# Reading a minibinder's interface with an aldolase

The target is an aldolase from Alphaproteobacteria: MANMQDREKAFESKFALDEELKFKAEVRRNKLVGLWAAGLLGKADADAYAKEVVAADFEEAGHEDVVRKLRADFDAAGISQSDDDIRLKMLELLSEAVTQIQNG

We start from this 84-residue minibinder: SREELERELREKKELYERLKRNHRAYVAQFRKADDKIKNTSDGEEREENEFLYDVFAKLIPSTLKSLPETAAEIAELERQLAAM

Structure prediction before any mutation:
């Protein structure tokens, strides 16, 4: 027989698990975004660059801090990518990240 | 104007609360990654958590810098409003 305290714990555990899955998907997405951008930029250390991109998403504006970072880096390198190009890529790679998390 | 200062104050207080939440989350994620690095026997899991460890190691000092700066801005805005 479940009581109210047990139901509250199950509910809290479900939210914690859901948040963890959301967190993993967003981190994976930003890592994929960073690797994609590192390839275009010709970065010697793609992993180091991906860490910078992941870190940007945890800043004030979240996804928009990622867009701003990538746009600045692309502009400095003379690579043509608009804000909307970057946002579209982020959506595409979010889908891939979710697939990877669900299959992994 | 008073209205502008009040808006700025609300925005800075919201930022301050976000920075506190972010700091706590970064520390929690940093500790979790560290624990996984030490306790996992899976090389892929270790590498993934080493990546996260480095990310949060970068973010924590940033919040420690921003928190007192934002608190000082709040205190200054409050002083200006009290003088009006």
């Amino acid at each position: 027989m479940a009581n109210m305290q047990d139901r509250e714990k199950a509910f809290e555990s479900k939210f914690a698990l859901d948040e963890e899955l959301k967190f993993k998907a967003e981190v994976r997405r930003n890592k994929l975004v960073g690797l994609w951008a590192a390839g275009l930029l010709g970065k010697a250390d793609a992993d180091a660059y991906a860490k910078e991109v992941v870190a940007a998403d945890f800043e004030e504006a979240g996804h928009e801090d990622v867009v701003r970072k990538l746009r600045a880096d692309f502009d400095a390198a003379g690579i043509s990518q608009s804000d909307d190009d970057i946002r579209l890529k982020m959506l595409e790679l979010l889908s891939e990240a979710v697939t990877q998390i669900q299959n992994g | 104007s008073r209205e502008e200062l009040e808006r700025e104050l609300r925005e800075k207080k919201e930022l301050y609360e976000r920075l506190k939440r972010n700091h706590r989350a970064y520390v929690a994620q940093f500790r979790k990654a560290d624990d996984k690095i030490k306790n996992t026997s899976d090389g892929e899991e270790r590498e993934e958590n080493e990546f996260l460890y480095d990310v949060f190691a970068k973010l924590i000092p940033s919040t420690l810098k921003s928190l007192p700066e934002t608190a000082a801005e709040i205190a200054e805005l409050e002083r200006q409003l009290a003088a009006m």

The site is mostly helical. Target Phe23, Val27, Ala50, Val54, Ala55 and Phe58 offer a nonpolar surface, bordered by charged residues that include Glu20, Arg28, Lys31, Lys51 and, in a loop, Glu59 and Glu60.

The binder meets it with two helices. From helix 2, Phe51, Leu52, Val55, Phe56 and Leu59 lie against the nonpolar surface, while Asp54 forms a salt bridge with target Lys51. From helix 1, Leu15 and Arg18 reach target Glu60, Tyr26 meets target Phe58, and Lys32 pairs with target Glu20.

Every structure and outcome we discuss is computed, and none is measured. Each candidate is built from the best design so far and compared with it.

## p.Phe51Leu + p.Leu59Gly

This pair brings a large predicted loss. In helix 2, binder Phe51 lies against target Lys31, Ala50, Lys51 and Val54, and Leu59 covers target Ala55 and Phe58. After the substitutions, the binder has no reliable placement. Both remove nonpolar bulk, and glycine can also loosen a helix, so either could be responsible. We keep the starting design.

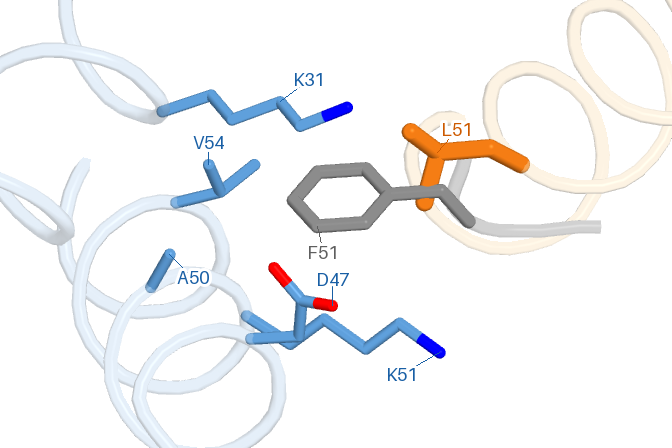
The p.Phe51Leu substitution near target Lys31, Ala50, Lys51 and Val54, with the old side chain gray, the new one orange and target residues blue. In every panel, a dashed line is a polar contact in that particular model; only those that persist from model to model count as bonds in the text.

## p.Leu19Met + p.Leu59Met

The candidate is inferior by the score. Binder Leu19, in helix 1, has no lasting contact to lose, whereas Leu59 rests on target Ala55 and Phe58. With both methionines, the modelled arrangement is again uncertain. Perhaps compact leucine fits position 59 better than a flexible chain, though the second substitution prevents a firm conclusion. Neither is kept.

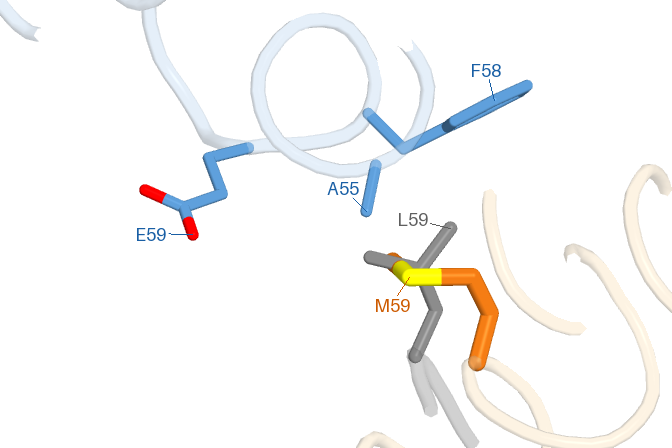
The p.Leu59Met substitution beside target Ala55, Phe58 and Glu59.

## p.Arg18Met + p.Ala25Met

These helix 1 substitutions give a predicted gain. Binder position 18 trades its salt bridge with target Glu60 for packing along Glu59, Glu60 and Ala61. Met25 reaches target Phe23, where alanine had no regular contact.

The binder also shifts. Its Tyr26 now meets target Phe23 and its Gln29 hydrogen-bonds to target Glu20, while Leu52 and Val55 lose their packing on target Val27 and Ala55, respectively. Better coverage of the Phe23 ring is a plausible explanation, but we cannot divide the credit. Both methionines go forward.

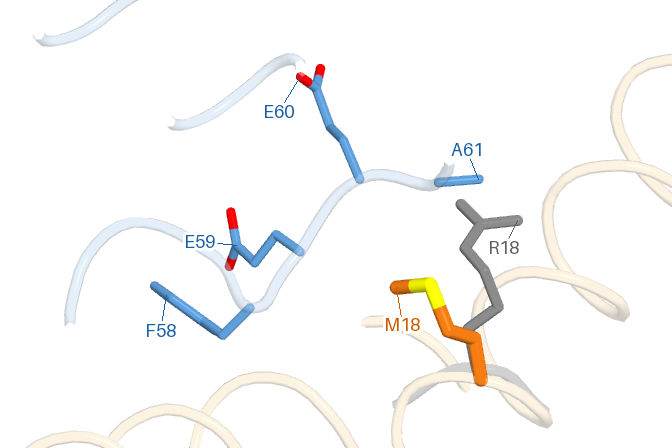
The p.Arg18Met substitution near target Glu59, Glu60 and Ala61, with the old binder laid onto the new pose.

## p.Val55Ile

This substitution is predicted to weaken binding. In helix 2, binder Val55 sits against target Lys51 and Val54, and isoleucine adds Ala55. The binder moves, however. Although Met25 gains target Phe58, Met18 leaves target Glu59, Tyr26 leaves target Phe23, and Leu59 leaves target Ala55. It seems that even one extra carbon here can displace neighboring contacts. Valine stays.

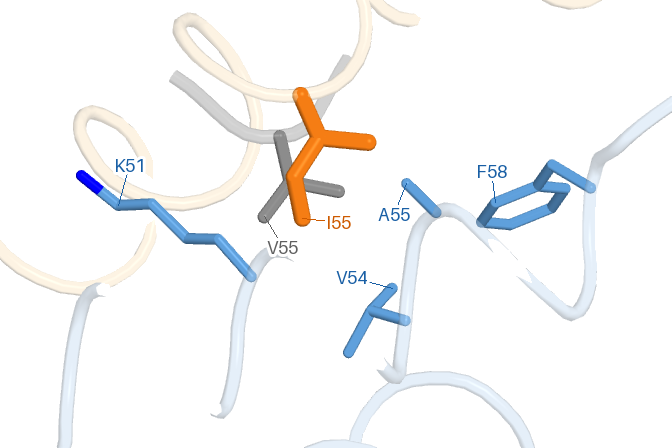
The p.Val55Ile substitution among target Lys51, Val54, Ala55 and Phe58.

## p.Ser62Lys

The predicted effect is positive. Binder Ser62, further along helix 2, touches target Phe58. Lysine keeps that contact and adds a hydrogen bond to the backbone of target Ala55, while binder Leu19 and Ser66 also come against target Phe58. Lysine probably suits this spot because its carbon chain can lie along a ring while its amino group reaches a backbone oxygen. We carry Lys62 forward.

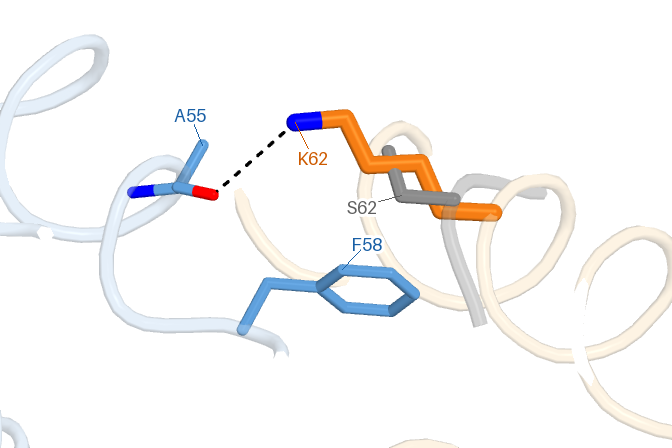
The p.Ser62Lys substitution next to target Ala55 and Phe58.

## p.Glu48Arg + p.Phe51Leu

Together, these helix 2 substitutions are predicted to be deleterious. Binder Glu48 forms salt bridges with target Arg28 and Lys31; arginine gives them up and lies against the like-charged target Lys24. Leu51 keeps target Lys51 and Val54 but misses Lys31 and Ala50.

As the binder shifts, its Glu44 and Glu47 take over target Arg28 and Lys31, and Tyr26 hydrogen-bonds to the backbone of target Phe58. Other helix 1 contacts with target Phe58 and Glu59 disappear. Charge repulsion and thinner packing may both contribute, and we keep neither substitution.

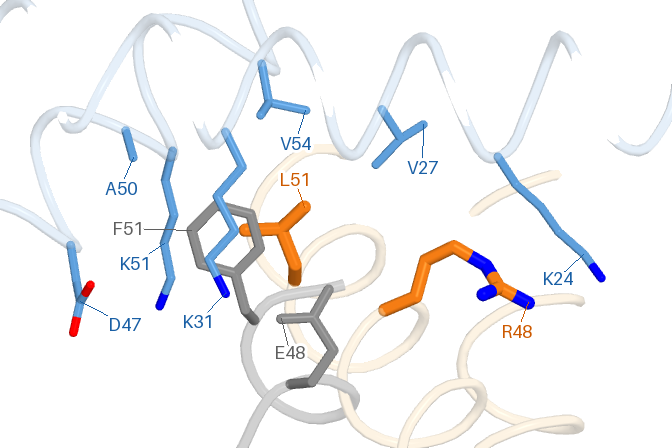
The p.Glu48Arg + p.Phe51Leu pair with target Lys24, Lys31, Ala50, Lys51 and Val54.

## p.Lys32Asn + p.Phe56Lys

Here we see a large predicted loss. Before the change, binder Lys32 in helix 1 pairs with target Glu20, and Phe56 in helix 2 covers target Phe23 and Val27. Afterward, no dependable complex emerges. Putting a charge against nonpolar side chains is likely to be costly, but the candidate also gives up a charged partner for target Glu20. We set it aside.

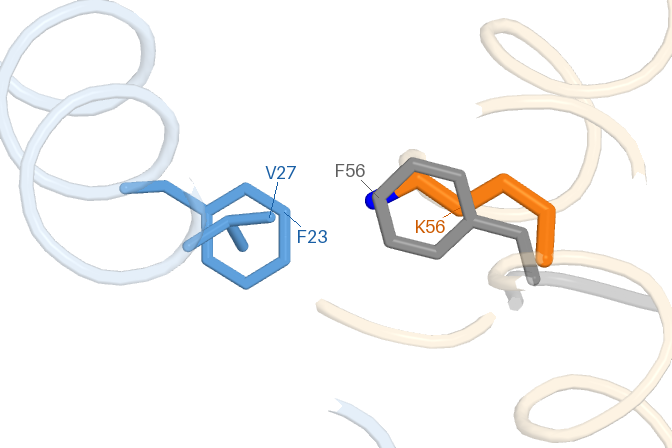
The p.Phe56Lys substitution facing target Phe23 and Val27.

## p.Leu19Phe + p.Gln29Phe

This helix 1 pair is predicted to be neutral. Binder Phe19 keeps leucine's contact with target Phe58 and adds Glu59. Phe29 lies against target Glu20, Phe23 and Lys24, but cannot make glutamine's hydrogen bond to Glu20. Binder Lys62 also loses its backbone hydrogen bond, and Leu15 leaves target Glu59. Added packing may simply offset those losses, and the best design so far stands.

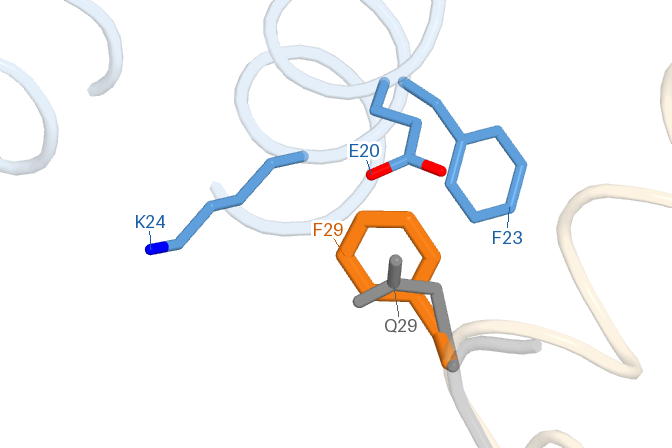
The p.Gln29Phe substitution beside target Glu20, Phe23 and Lys24.

## p.Tyr26Phe + p.Ala57Gly

This candidate is superior by the score. In helix 1, binder Tyr26 touches target Phe23, whereas phenylalanine touches both Phe23 and Phe58. Position 57, in helix 2, has no persistent contact as alanine or glycine. Binder Leu15 and Met18 leave target Glu59, and Leu19 leaves target Phe58.

Dropping the hydroxyl may let the ring settle between the target's phenylalanines, although an indirect effect of glycine remains possible. Both substitutions go forward.

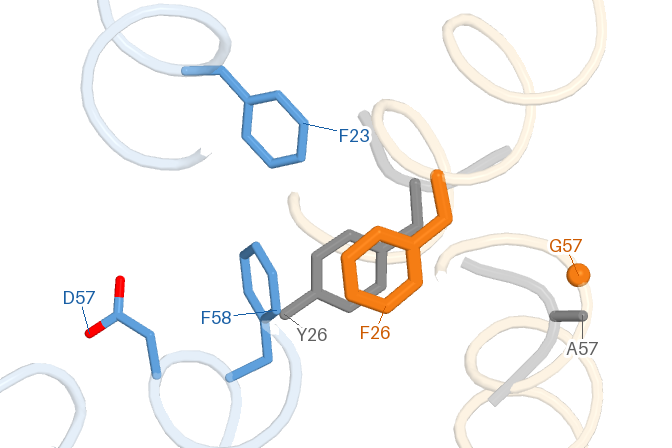
The p.Tyr26Phe + p.Ala57Gly pair, shown with target Phe23, Asp57 and Phe58.

## p.Lys32Leu

The predicted effect is negligible. Binder Lys32 in helix 1 loses its salt bridge with target Glu20, and leucine finds no regular partner. The bridge therefore appears dispensable, perhaps because water competes well for charges at the rim of an interface. With no predicted gain, we retain lysine.

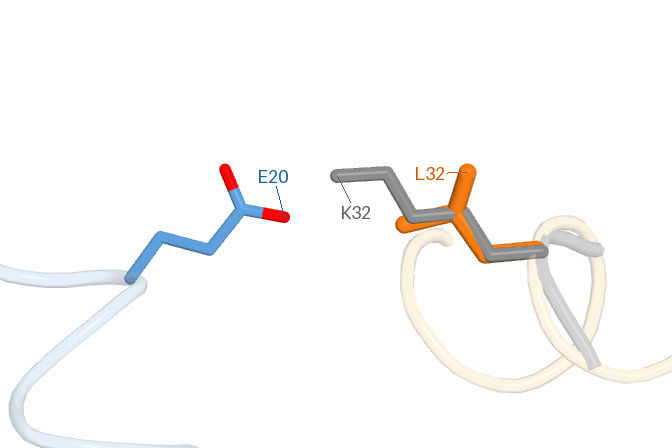
The p.Lys32Leu substitution near target Glu20.

## p.Ala28Arg + p.Lys32Leu

By the score, this pair leaves us about where we were. Binder Ala28 in helix 1 has no stable contact, but arginine lies against target Glu20 and forms a salt bridge. Leu32, having lost lysine's bridge, only grazes that glutamate. The positive partner has effectively moved one helical turn, and we do not keep the exchange.

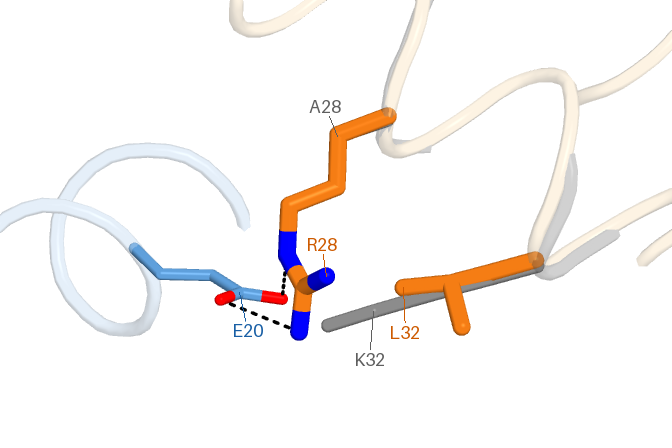
The p.Ala28Arg + p.Lys32Leu pair around target Glu20.

## p.Glu3Ala + p.Ala28Arg

The prediction is essentially unchanged. Binder position 3, near the start of helix 1, has no lasting target contact before or after. Arg28 again pairs with target Glu20, this time with Lys32 still present. Offering that glutamate another positive partner seems to add little, and neither substitution is adopted.

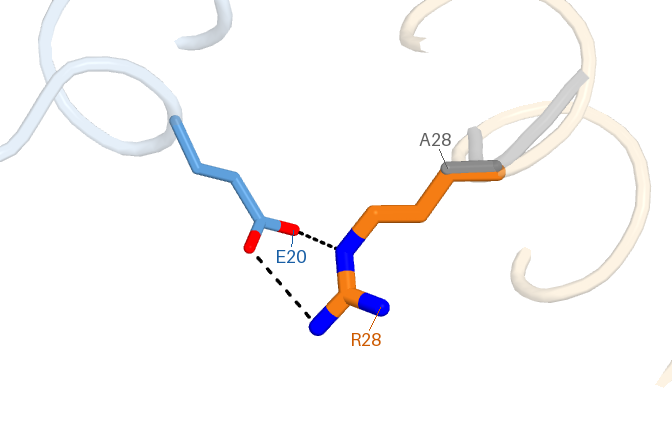
The p.Ala28Arg substitution beside target Glu20.

## p.Ala28Arg

On its own, this substitution is predicted to be neutral. Binder Arg28 makes the same packing contact and salt bridge with target Glu20, now with no companion substitution to mask its effect. The attraction may only repay the cost of restraining a long side chain and displacing water. Alanine stays.

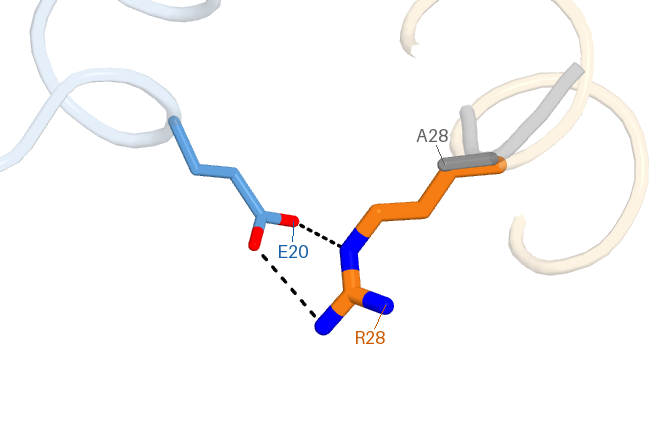
The p.Ala28Arg substitution with target Glu20.

## p.Phe26Trp + p.Phe56Lys

The predicted effect is strongly negative. Binder Phe26 spans target Phe23 and Phe58, while Phe56 covers target Phe23 and Val27. With both replaced, the model cannot place the binder with any certainty. Tryptophan may crowd its site, and lysine brings charge to a nonpolar patch. Both candidates containing Lys56 show large predicted losses, which casts suspicion on it without isolating it. We keep both phenylalanines.

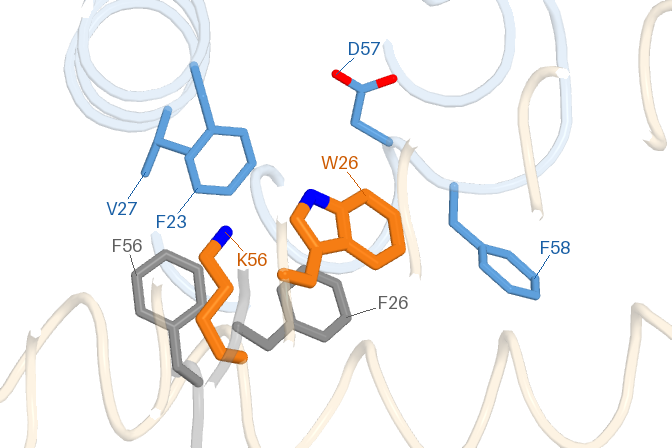
The p.Phe26Trp + p.Phe56Lys pair near target Phe23, Val27 and Phe58.

## p.Ala28Arg + p.Leu67Ile

We see neither a predicted gain nor a loss. Binder Arg28 forms its familiar bridge to target Glu20. At position 67 in helix 2, neither leucine nor isoleucine holds a target contact, so this conservative exchange has little evident bearing on the interface. Neither substitution goes forward.

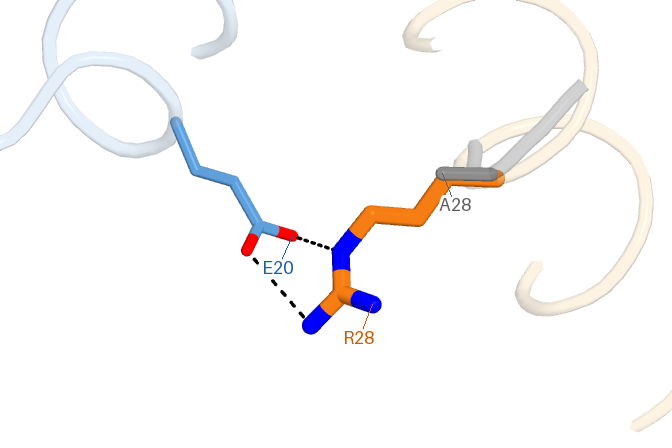
The p.Ala28Arg substitution next to target Glu20.

## p.Thr63Val

This candidate is about level by the score. Valine replaces the hydroxyl of binder Thr63, in helix 2, with a methyl group. Neither residue engages the target consistently, so the added nonpolar surface presumably has nothing there to cover. We retain threonine.

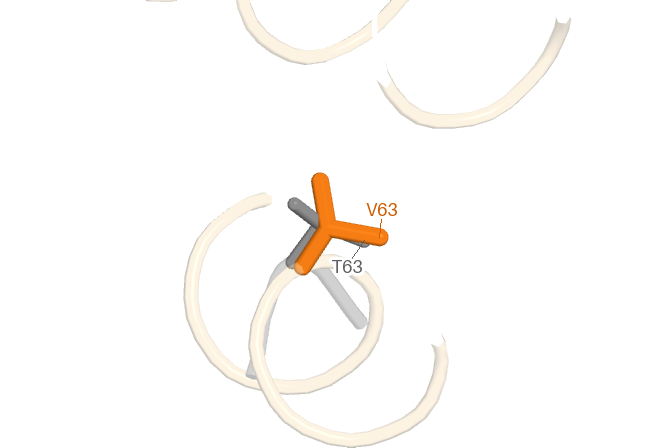
The p.Thr63Val substitution, with no target residue close enough to be drawn.

## p.Glu14Ala + p.Leu52His

The result is a predicted loss. Binder position 14 in helix 1 has no regular target contact in either form, and position 52 in helix 2 only brushes target Val27 as leucine or histidine. These contacts do not explain the outcome. An effect on the binder's own fold is conceivable, and we leave both substitutions behind.

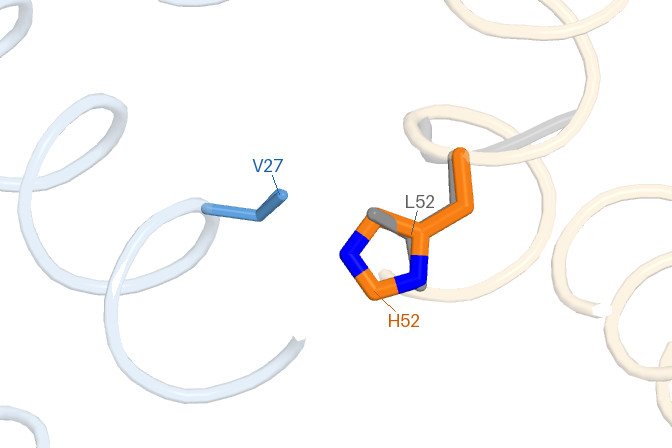
The p.Leu52His substitution near target Val27.

## p.Tyr53Arg + p.Ser66Asp

These substitutions make little predicted difference. Both introduce charge into binder helix 2, at positions with no persistent target contact before or after. Charge appears tolerable where it need not face the target's nonpolar surface. The best design so far is unchanged.

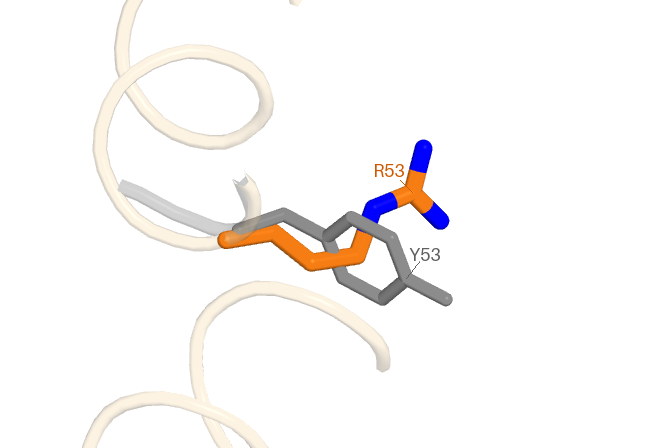
The p.Tyr53Arg substitution, with no target residue near enough to show.

## p.Lys58Pro

The substitution is predicted to be neutral. Binder position 58 has no lasting target contact as lysine or proline. Nearby, binder Phe56 gains target Phe58, while Leu59 loses target Ala55. Proline usually disrupts a helix, so this apparent tolerance within helix 2 deserves caution. We keep lysine.

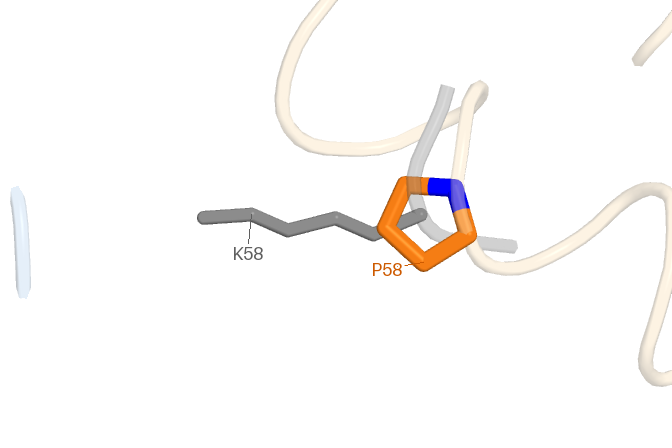
The p.Lys58Pro substitution, with no target residue within drawing range.

## The resulting design

The best design overall carries p.Arg18Met + p.Ala25Met + p.Tyr26Phe + p.Ala57Gly + p.Ser62Lys. It is far superior to the start by the score, and its interface is modelled with confidence.

Its sequence is: SREELERELREKKELYEMLKRNHRMFVAQFRKADDKIKNTSDGEEREENEFLYDVFGKLIPKTLKSLPETAAEIAELERQLAAM

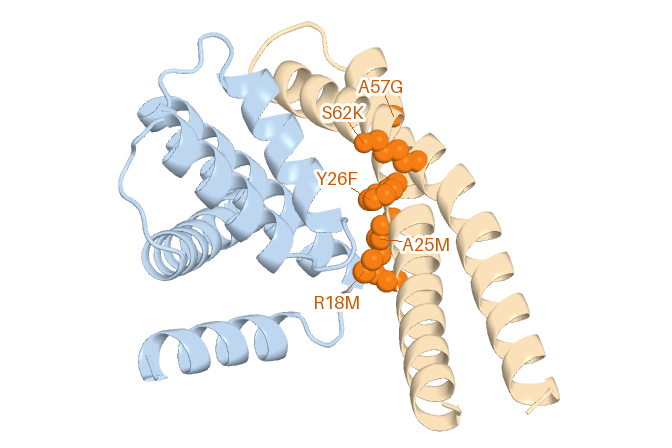
The whole final complex, with the target pale blue, the binder pale orange and side chains that differ from the start as orange spheres.

## What this target wants from a binder

The predictions favor well-fitted nonpolar coverage of target Phe23 and Phe58. From binder helix 1, Met25 lies along target Glu19, Glu20 and Phe23, and Phe26 spans both rings. From helix 2, Phe56 covers target Phe23 and Val27, Leu59 covers target Ala55 and Phe58, and Phe51 and the smaller Val55 meet target Lys51 and Val54.

Around this core, the favored design places acidic Glu48 opposite target Arg28 and Lys31, and Asp54 opposite target Lys51. Binder Gln29 hydrogen-bonds to target Glu20, and Leu15 rests on target Glu60. Lysine is favored over serine at binder position 62, although its backbone hydrogen bond is not a steady feature of the final model. Adding or removing salt bridges to target Glu20 makes little predicted difference.

The predictions argue against enlarging binder Val55 to isoleucine. With less certainty, because these substitutions come in pairs, they also argue against shrinking Phe51, replacing Leu59, enlarging Phe26 to tryptophan, putting histidine at position 52, or placing positive charge at binder positions 48 and 56.